The target is L-dopachrome isomerase from Clytia hemisphaerica.

Target sequence: MPHLRIHTNLTKDLFTEEFIKNVTQKLATVFSLPPFAVLFSLSANETFYYVDSFDPAAFIVLGNLADAPDEEQNQQCAEIIFEAMKEVGVPQNRIDIAFNLYPKTCVAMDGKVFSKWKRYQQS

Starting minibinder sequence: MLEQTLAMLREAERRAAAIRRLMGEDLNEAHYEILELGFTVWDVIIAVEAEAKRRGVPPPPALAELKRRYEELNALRKEIERRIPAANQ

Predicted starting complex, target first:
Amino acid sequence: MPHLRIHTNLTKDLFTEEFIKNVTQKLATVFSLPPFAVLFSLSANETFYYVDSFDPAAFIVLGNLADAPDEEQNQQCAEIIFEAMKEVGVPQNRIDIAFNLYPKTCVAMDGKVFSKWKRYQQS
Amino acid sequence: MLEQTLAMLREAERRAAAIRRLMGEDLNEAHYEILELGFTVWDVIIAVEAEAKRRGVPPPPALAELKRRYEELNALRKEIERRIPAANQ
Repeated sequence: MPHLRIHTNLTKDLFTEEFIKNVTQKLATVFSLPPFAVLFSLSANETFYYVDSFDPAAFIVLGNLADAPDEEQNQQCAEIIFEAMKEVGVPQNRIDIAFNLYPKTCVAMDGKVFSKWKRYQQS
Repeated sequence: MLEQTLAMLREAERRAAAIRRLMGEDLNEAHYEILELGFTVWDVIIAVEAEAKRRGVPPPPALAELKRRYEELNALRKEIERRIPAANQ
């Protein structure tokens, strides 16, 4: 499952259930996945010092199963994330996004490494 | 598109029955199997919709039934998940 992890100095209450559902569903669409298939985690109330300022900022990681970088997909995801964060008060110039790629051998879900899942076995 | 959709409907029925039996034996394995089946059905739905769009035609009527089957699989997944958290108490 792709994972959206947000680190921010904003408070947790700004990240409503509606915010989470909306951003994860938009990201799931980019990945051609069911709406529930993007995980979300939040680390709020962190100290951020970003470009000489303690103003609202975020560091965001989007992890996904992929064999190689997909610049166009990453750009689509970035636009979704920047717009979502703007809505909660973090301007795009105070956000860094890291895109992590994981081979199927390096991620496990539901008790199995993904390379062992039937859908990734040769048919 | 139609043959692929009907084949997935048959496979989903067969695999869901096996998963229900597995729920009485190994809930964790049943959960893995329902996730695997759910993603497989979803992939077919996406593929059929994409092909219909590429051809400029409506998707086959059986696609609506496959989508309904997908929602039934979601319900089964949630039932399995409700049973598993007993190990977390």

All structures and binding outcomes here are computational estimates, and none has been measured.

E25R likely leaves complex formation unaffected. Position 25 lies in the binder's first helix, where neither glutamate nor arginine makes lasting contact with the target, so the charge reversal probably has little to act on. The starting design remains the running best.

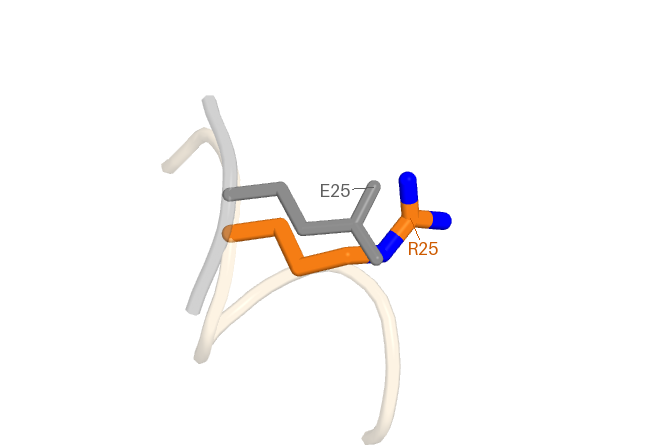
E25R, with no target residue near enough to draw; close-ups show old side chains in gray, new ones in orange and target residues in blue. Dashes in these pictures mark polar contacts in a single prediction; the discussion ignores those that don't recur across predictions.

The binder bearing L35M, E36R and G38L, all in helix 2, is predicted to stick to the target worse than the running best. Beforehand, binder L35 rests against target F36, D110 and W117, binder E36 lies along target W117, K118 and R119, and G38 has no regular partner. The variant cannot be placed reliably, so no one mutation can be blamed, and it is dropped.

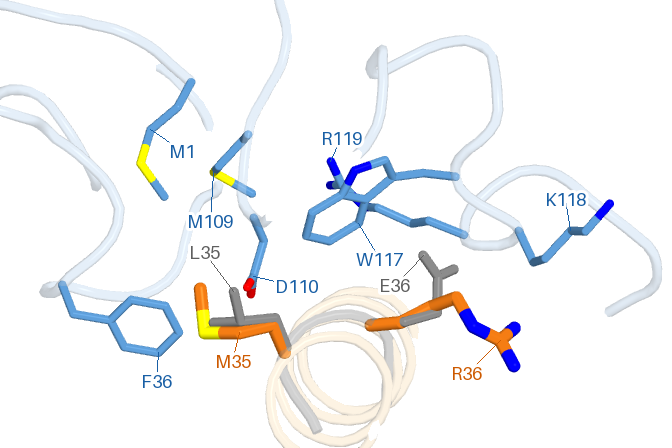
E36R and L35M among target F36, D110, W117, K118 and R119.

Benchmarked against the running best, the variant with G38L, T40D, I46V and N88H ranks higher for predicted binding. Leucine supplies the side chain that glycine lacks and meets target F36. Where threonine only grazed target R119, aspartate forms a salt bridge, a pairing of opposite charges. Binder position 46 still just brushes target S32, and 88 stays out of contact. The new nonpolar contact and charge pair plausibly explain the gain, though neither is tested alone. All four mutations are carried forward.

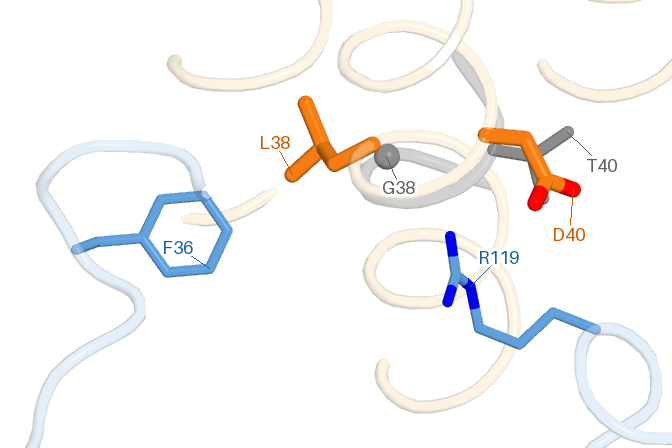
T40D and G38L with target R119 and F36.

Set E33W, E36R, F39A and D43E against the running best, and the running best has a large advantage in predicted binding. Binder E33 and D43 had formed salt bridges with target K118 and R119, and binder E36 had hydrogen-bonded to the backbone of both. Binder F39 had nestled among target L33, P34, F36, A37, W117 and R119, a space alanine is too small to fill. That loss is a reasonable suspect, but no dependable model of the complex emerges to confirm it.

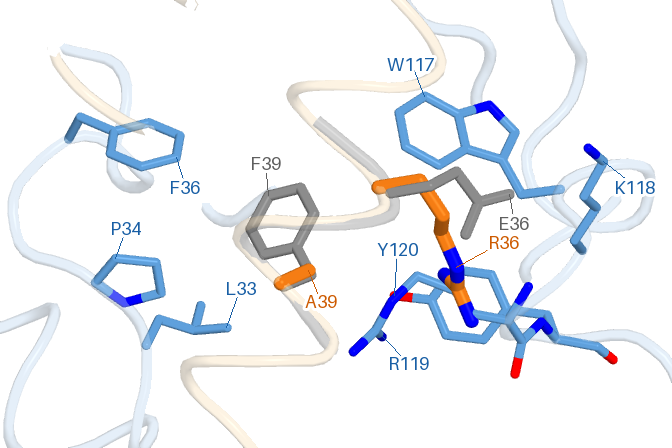
F39A and E36R laid onto the earlier design's pose, near target L33, P34, F36, W117 and R119.

Carrying L35M and Y70F, the binder is probably a stronger binder than the running best. The flexible methionine keeps leucine's contacts with target F36 and W117 while giving up target D110. In helix 3, tyrosine had only skimmed target P34, P35 and F36, whereas phenylalanine settles against P34. Shedding the hydroxyl may suit this nonpolar patch, although either mutation could be responsible. The variant becomes the running best.

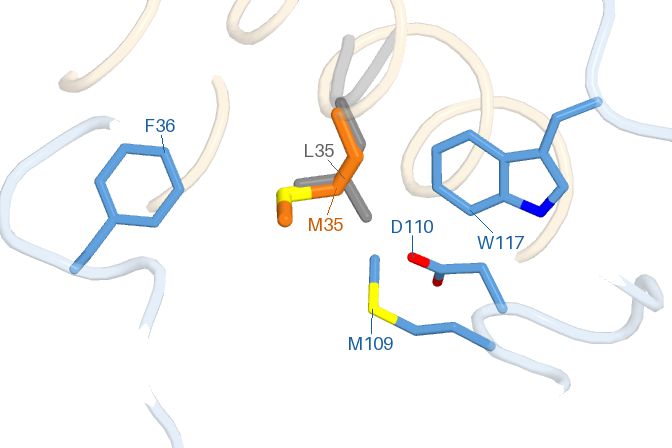
L35M beside target F36, M109, D110 and W117.

Y32T with D40E likely disfavors complex formation. Binder Y32 had lain against target D110, K112 and W117 and hydrogen-bonded to the K118 backbone. The smaller threonine reaches only K112 and the D110 backbone. Glutamate at binder position 40 still touches target R119 but loses the salt bridge, suggesting that reach matters as well as charge. Binder E36 also loses its hydrogen bonds to the target backbone. Neither mutation is kept.

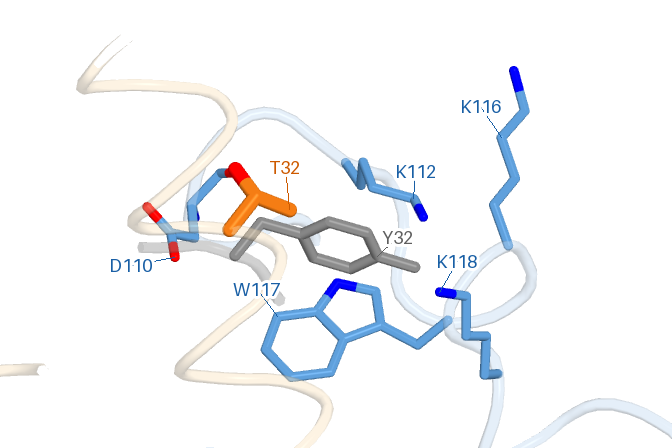
Y32T near target D110, K112, W117 and K118.

With T5I, A64R and N74D, the binder is expected to stick about as well as the running best. Binder positions 5 and 64 have no steady partner before or after, and aspartate at 74 leans on target F36 just as the similarly shaped asparagine did. The running best stays as it is.

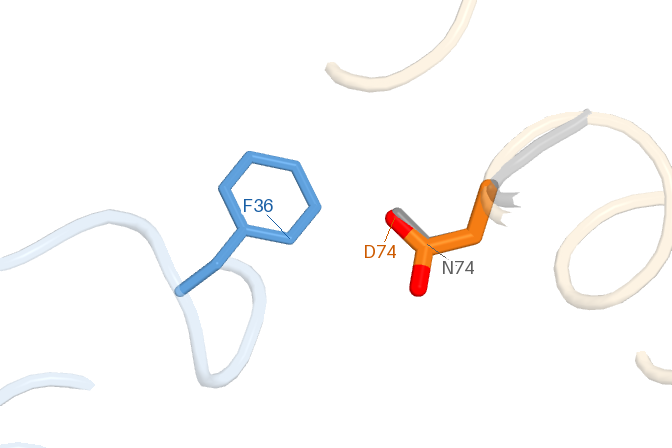
N74D next to target F36.

The variant combining Y32Q, E36Y, V46F and R77K ranks far below the running best for predicted binding. It replaces binder Y32 and E36, both of which touched target W117 and hydrogen-bonded to the K118 backbone. Binder V46 and R77 had only glancing contact with target S32 and F36, respectively. Disturbing the grip around W117 could be costly, but the variant's placement is too uncertain to show what the new side chains do.

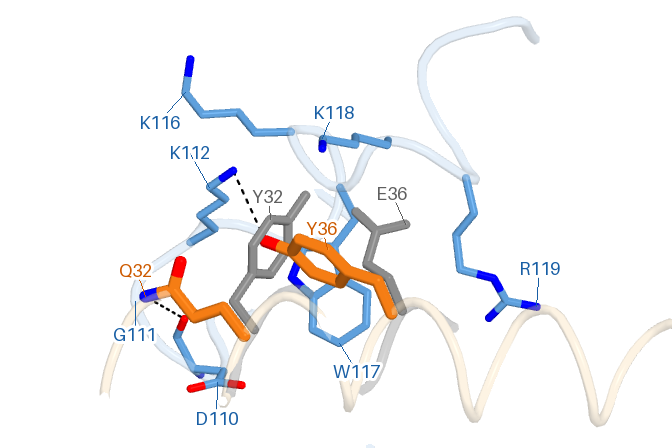
Y32Q and E36Y near target D110, K112, W117, K118 and R119.

For E29K with L38F, predicted binding favors the running best by a wide margin. Lysine at binder position 29 cannot keep glutamate's salt bridge with the positively charged target K112. Phenylalanine at 38 reaches target P34 as well as F36, but binder M35 loses target F36, and binder F39 and W42 lose contacts with target L33. The bulkier ring may gain its contact by displacing its neighbors.

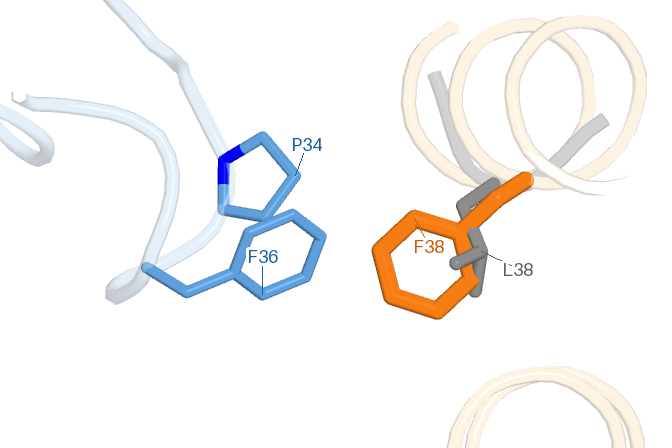
L38F against target P34 and F36.

A binder carrying M35Y, E36I, D40E and D43T is probably much weaker than the running best. These mutations alter both aspartates that paired with target R119, along with binder M35 and E36, which met target W117. Threonine has no charge to offer the arginine, and tyrosine is bulkier and stiffer than methionine. Either could hurt, but the prediction finds no trustworthy arrangement from which to judge.

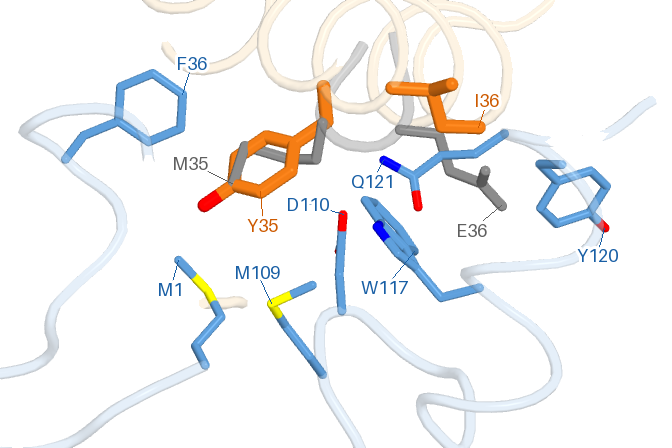
M35Y and E36I near target F36, M109, D110, W117 and Y120.

Together, E33Y, M35Y, E36M and D43L likely disfavor complex formation heavily. Three acidic binder residues become uncharged, removing the partners that positions 33 and 43 offered target K118 and R119. Again the binding geometry is unresolved. This variant shares with the previous one a tyrosine at 35 and the loss of binder E36 and D43, so those effects cannot be separated.

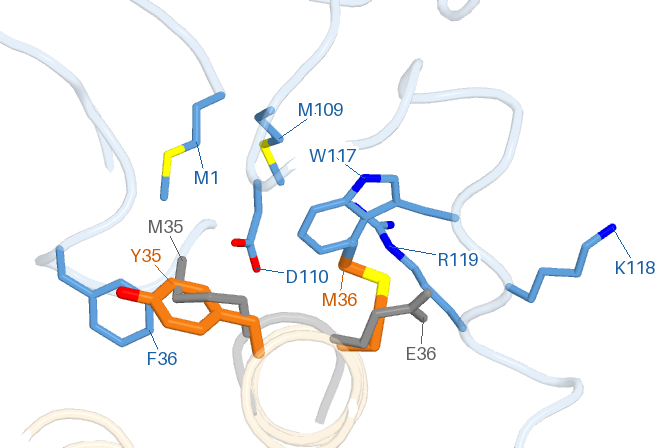
M35Y and E36M near target F36, D110, W117, K118 and R119.

The binder bearing L38F, D40K and F70Y is predicted to stick far worse than the running best. Lysine at 40 puts a positive charge beside target R119, and the salt bridge gives way to faint contact. The restored tyrosine at 70 only skims target P34 and P35. Phenylalanine at 38 again adds target P34 while binder M35 loses target F36 and binder F39 loses target L33, which strengthens the suspicion of crowding.

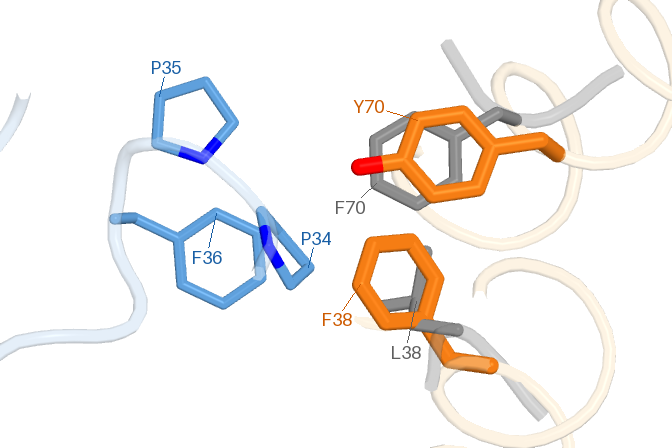
L38F and F70Y with target P34, P35 and F36.

Compared with the running best, the variant with E33R, D40N and F70Q ranks much lower for predicted binding. Arginine at 33 forfeits the salt bridge with target K118, and polar glutamine at 70 leaves target P34. Asparagine at 40 has aspartate's shape without its charge, and trades the salt bridge with target R119 for a hydrogen bond to the K118 backbone. A new pairing of binder E11 with target K118 apparently does not compensate.

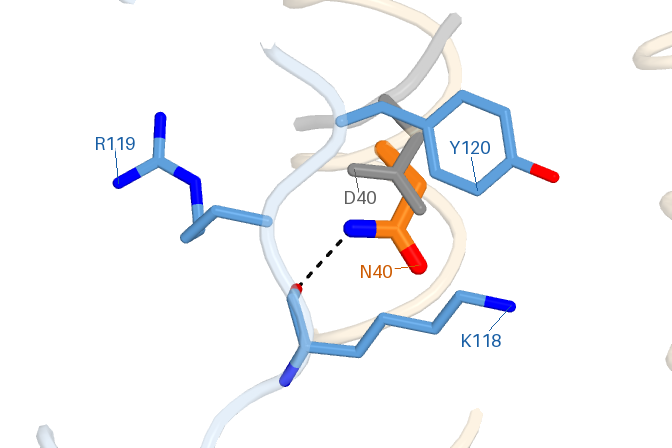
D40N near target K118, R119 and Y120.

When E11V, E25R and E36R face the running best, the advantage in predicted binding goes to the variant. Valine at 11 meets the ring of target Y120, where glutamate had no steady contact. Also in helix 1, binder M8 now reaches target Y120 and binder Q4 reaches target Q122, while binder D40 gains a hydrogen bond to the Y120 backbone. Arginine at 36 retains target W117 and the K118 backbone but releases R119, and R25 remains out of contact.

Engaging the target's C-terminal tail seems to outweigh the losses, which include binder E33's salt bridge with target K118. All three mutations are kept, with the credit unresolved. The running best now contains L35M, E36R and G38L, the trio that fared worse in the starting design, so their effect evidently depends on the surrounding sequence.

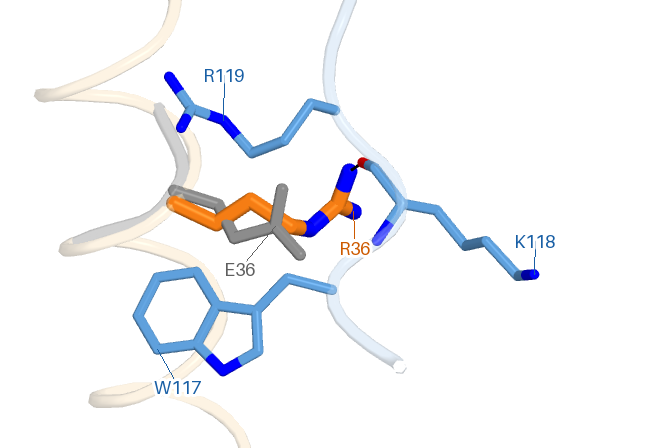
E36R beside target W117, K118 and R119.

With R15E alone, the binder is probably weaker than the running best. Binder R15 only grazed target Y120, and glutamate makes no lasting contact. Yet binder Q4, M8 and V11 all lose the target's tail, while binder Y32 and E33 regain bonds to target K118. The arginine may help hold the tail alongside helix 1, so even a lightly touching residue can matter.

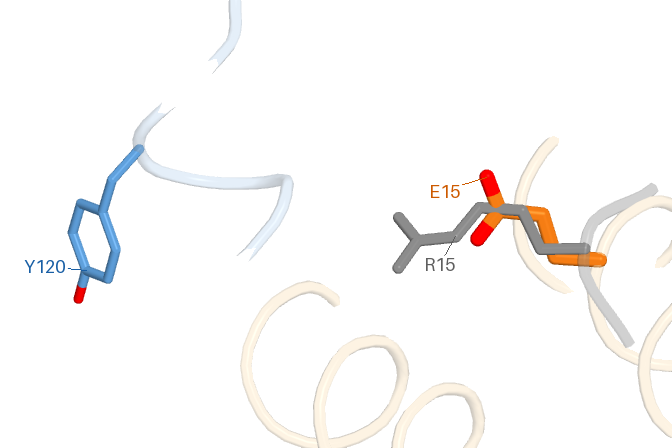
R15E near target Y120.

A7D, V46S and F70L together likely disfavor complex formation by a large margin. Aspartate at 7 improves on alanine's slight contact, hydrogen-bonding to target Y120 and touching Q122. However, serine at 46 loosens valine's contact with target S32, and leucine at 70 misses target P34. Binder W42 also loses its hydrogen bond to the target L33 backbone, and binder N74 leaves target F36. The losses along this loop appear to outweigh the gain at the tail.

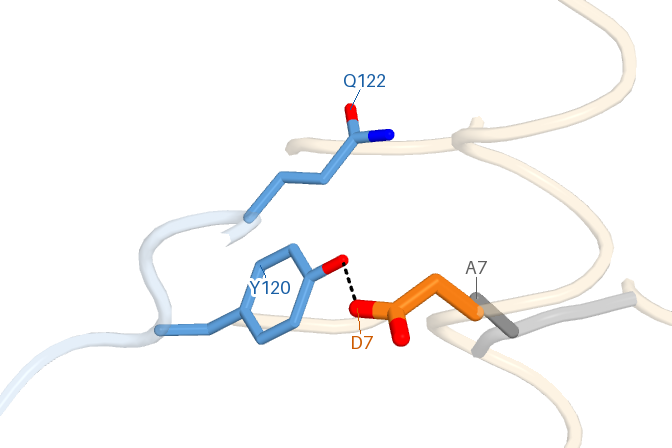
A7D with target Y120 and Q122.

Bearing E29H and R36G, the binder is expected to stick less well than the running best. Histidine gives up the salt bridge with target K112. Glycine, which also tends to destabilize helices, hardly meets target W117 and lacks the hydrogen bond R36 made to the target K118 backbone. Binder Q4, M8 and V11 again lose the tail, hinting that position 36 helps arrange it, though the two mutations are not separated.

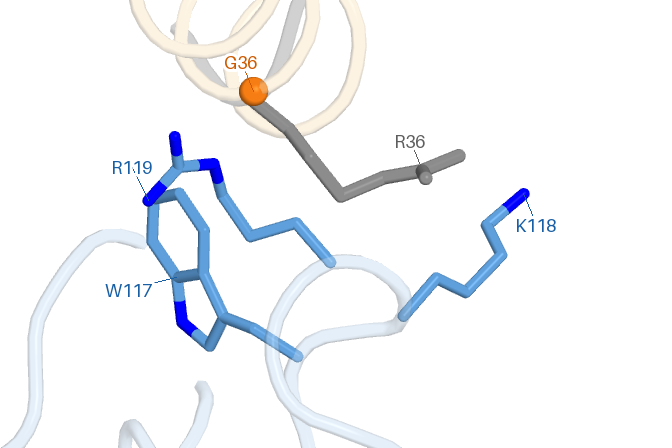
R36G near target W117, K118 and R119.

Benchmarked against the running best, the P85Y variant ranks higher for predicted binding. Neither residue at this position, late in the binder's helix 3, makes steady contact with the target, so the contacts do not explain the result. Removing a proline might steady the helix, but that is conjecture. P85Y is carried forward.

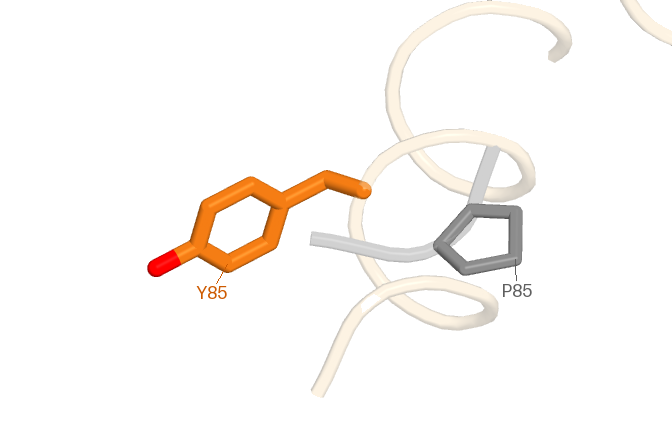
P85Y, with no target residue close enough to draw.

Q4A, F39Y and D40E versus the running best gives the running best a large lead in predicted binding. Alanine loses binder Q4's hydrogen bond to target Q122. Tyrosine at 39 keeps target L33, P34 and A37 but loses M109, W117 and the hydrogen bond to R119, perhaps because its hydroxyl fits this largely nonpolar site poorly. Glutamate at 40 again fails to form aspartate's salt bridge with target R119, and binder D43 loses its own bridge to that residue.

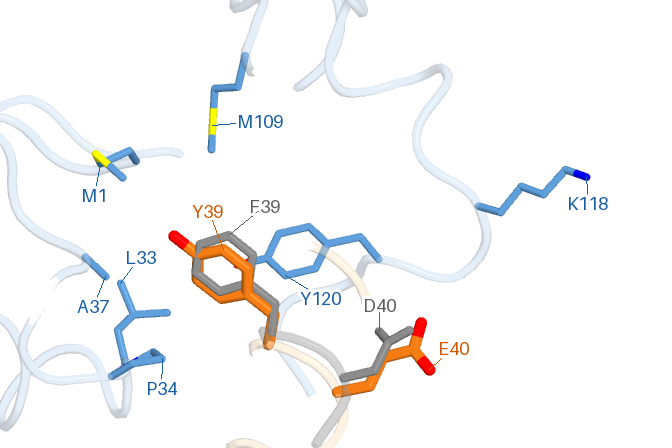
F39Y and D40E among target L33, P34, A37, M109, K118 and Y120.

The best design overall is the P85Y variant, which also carries E11V, E25R, L35M, E36R, G38L, T40D, I46V, Y70F and N88H. Its predicted binding is far better than the starting design's, and its interface is modelled with confidence.

Final sequence: MLEQTLAMLRVAERRAAAIRRLMGRDLNEAHYEIMRLLFDVWDVIVAVEAEAKRRGVPPPPALAELKRRFEELNALRKEIERRIYAAHQ

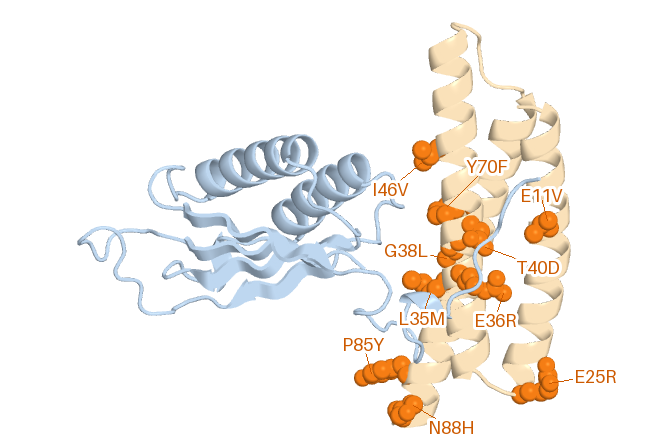
The whole final complex, with the target pale blue, the binder pale orange and side chains that differ from the start as orange spheres.

The predictions favor a binder whose second helix lays nonpolar side chains against the target's S32 to A37 loop and W117. On the binder, that means phenylalanine at 39, methionine at 35, leucine at 38 and valine at 46, supported by phenylalanine at 70 in helix 3. Binder W42, never varied, adds ring contacts and hydrogen bonds to the loop's backbone. Binder Y32 and the long side chain of R36 also cover target W117.

Around this core, the predictions favor specific charge pairs: binder E29 with target K112, and the short aspartates at binder positions 40 and 43 with target R119. They also favor holding the target's tail, with binder M8, V11 and V44 against Y120, binder Q4 bonded to target Q122, and arginine retained at binder position 15. Tyrosine is preferred to proline at 85, for reasons the contacts do not reveal.

The changes to avoid in the binder are a positive charge at 29 or 40, glutamate at 15 or 40, aromatic bulk at 35 or 38, a small residue at 32 or 36, and replacement of F39 or F70. Apart from R15E, each was tried only alongside other mutations, so these are predicted tendencies rather than isolated effects.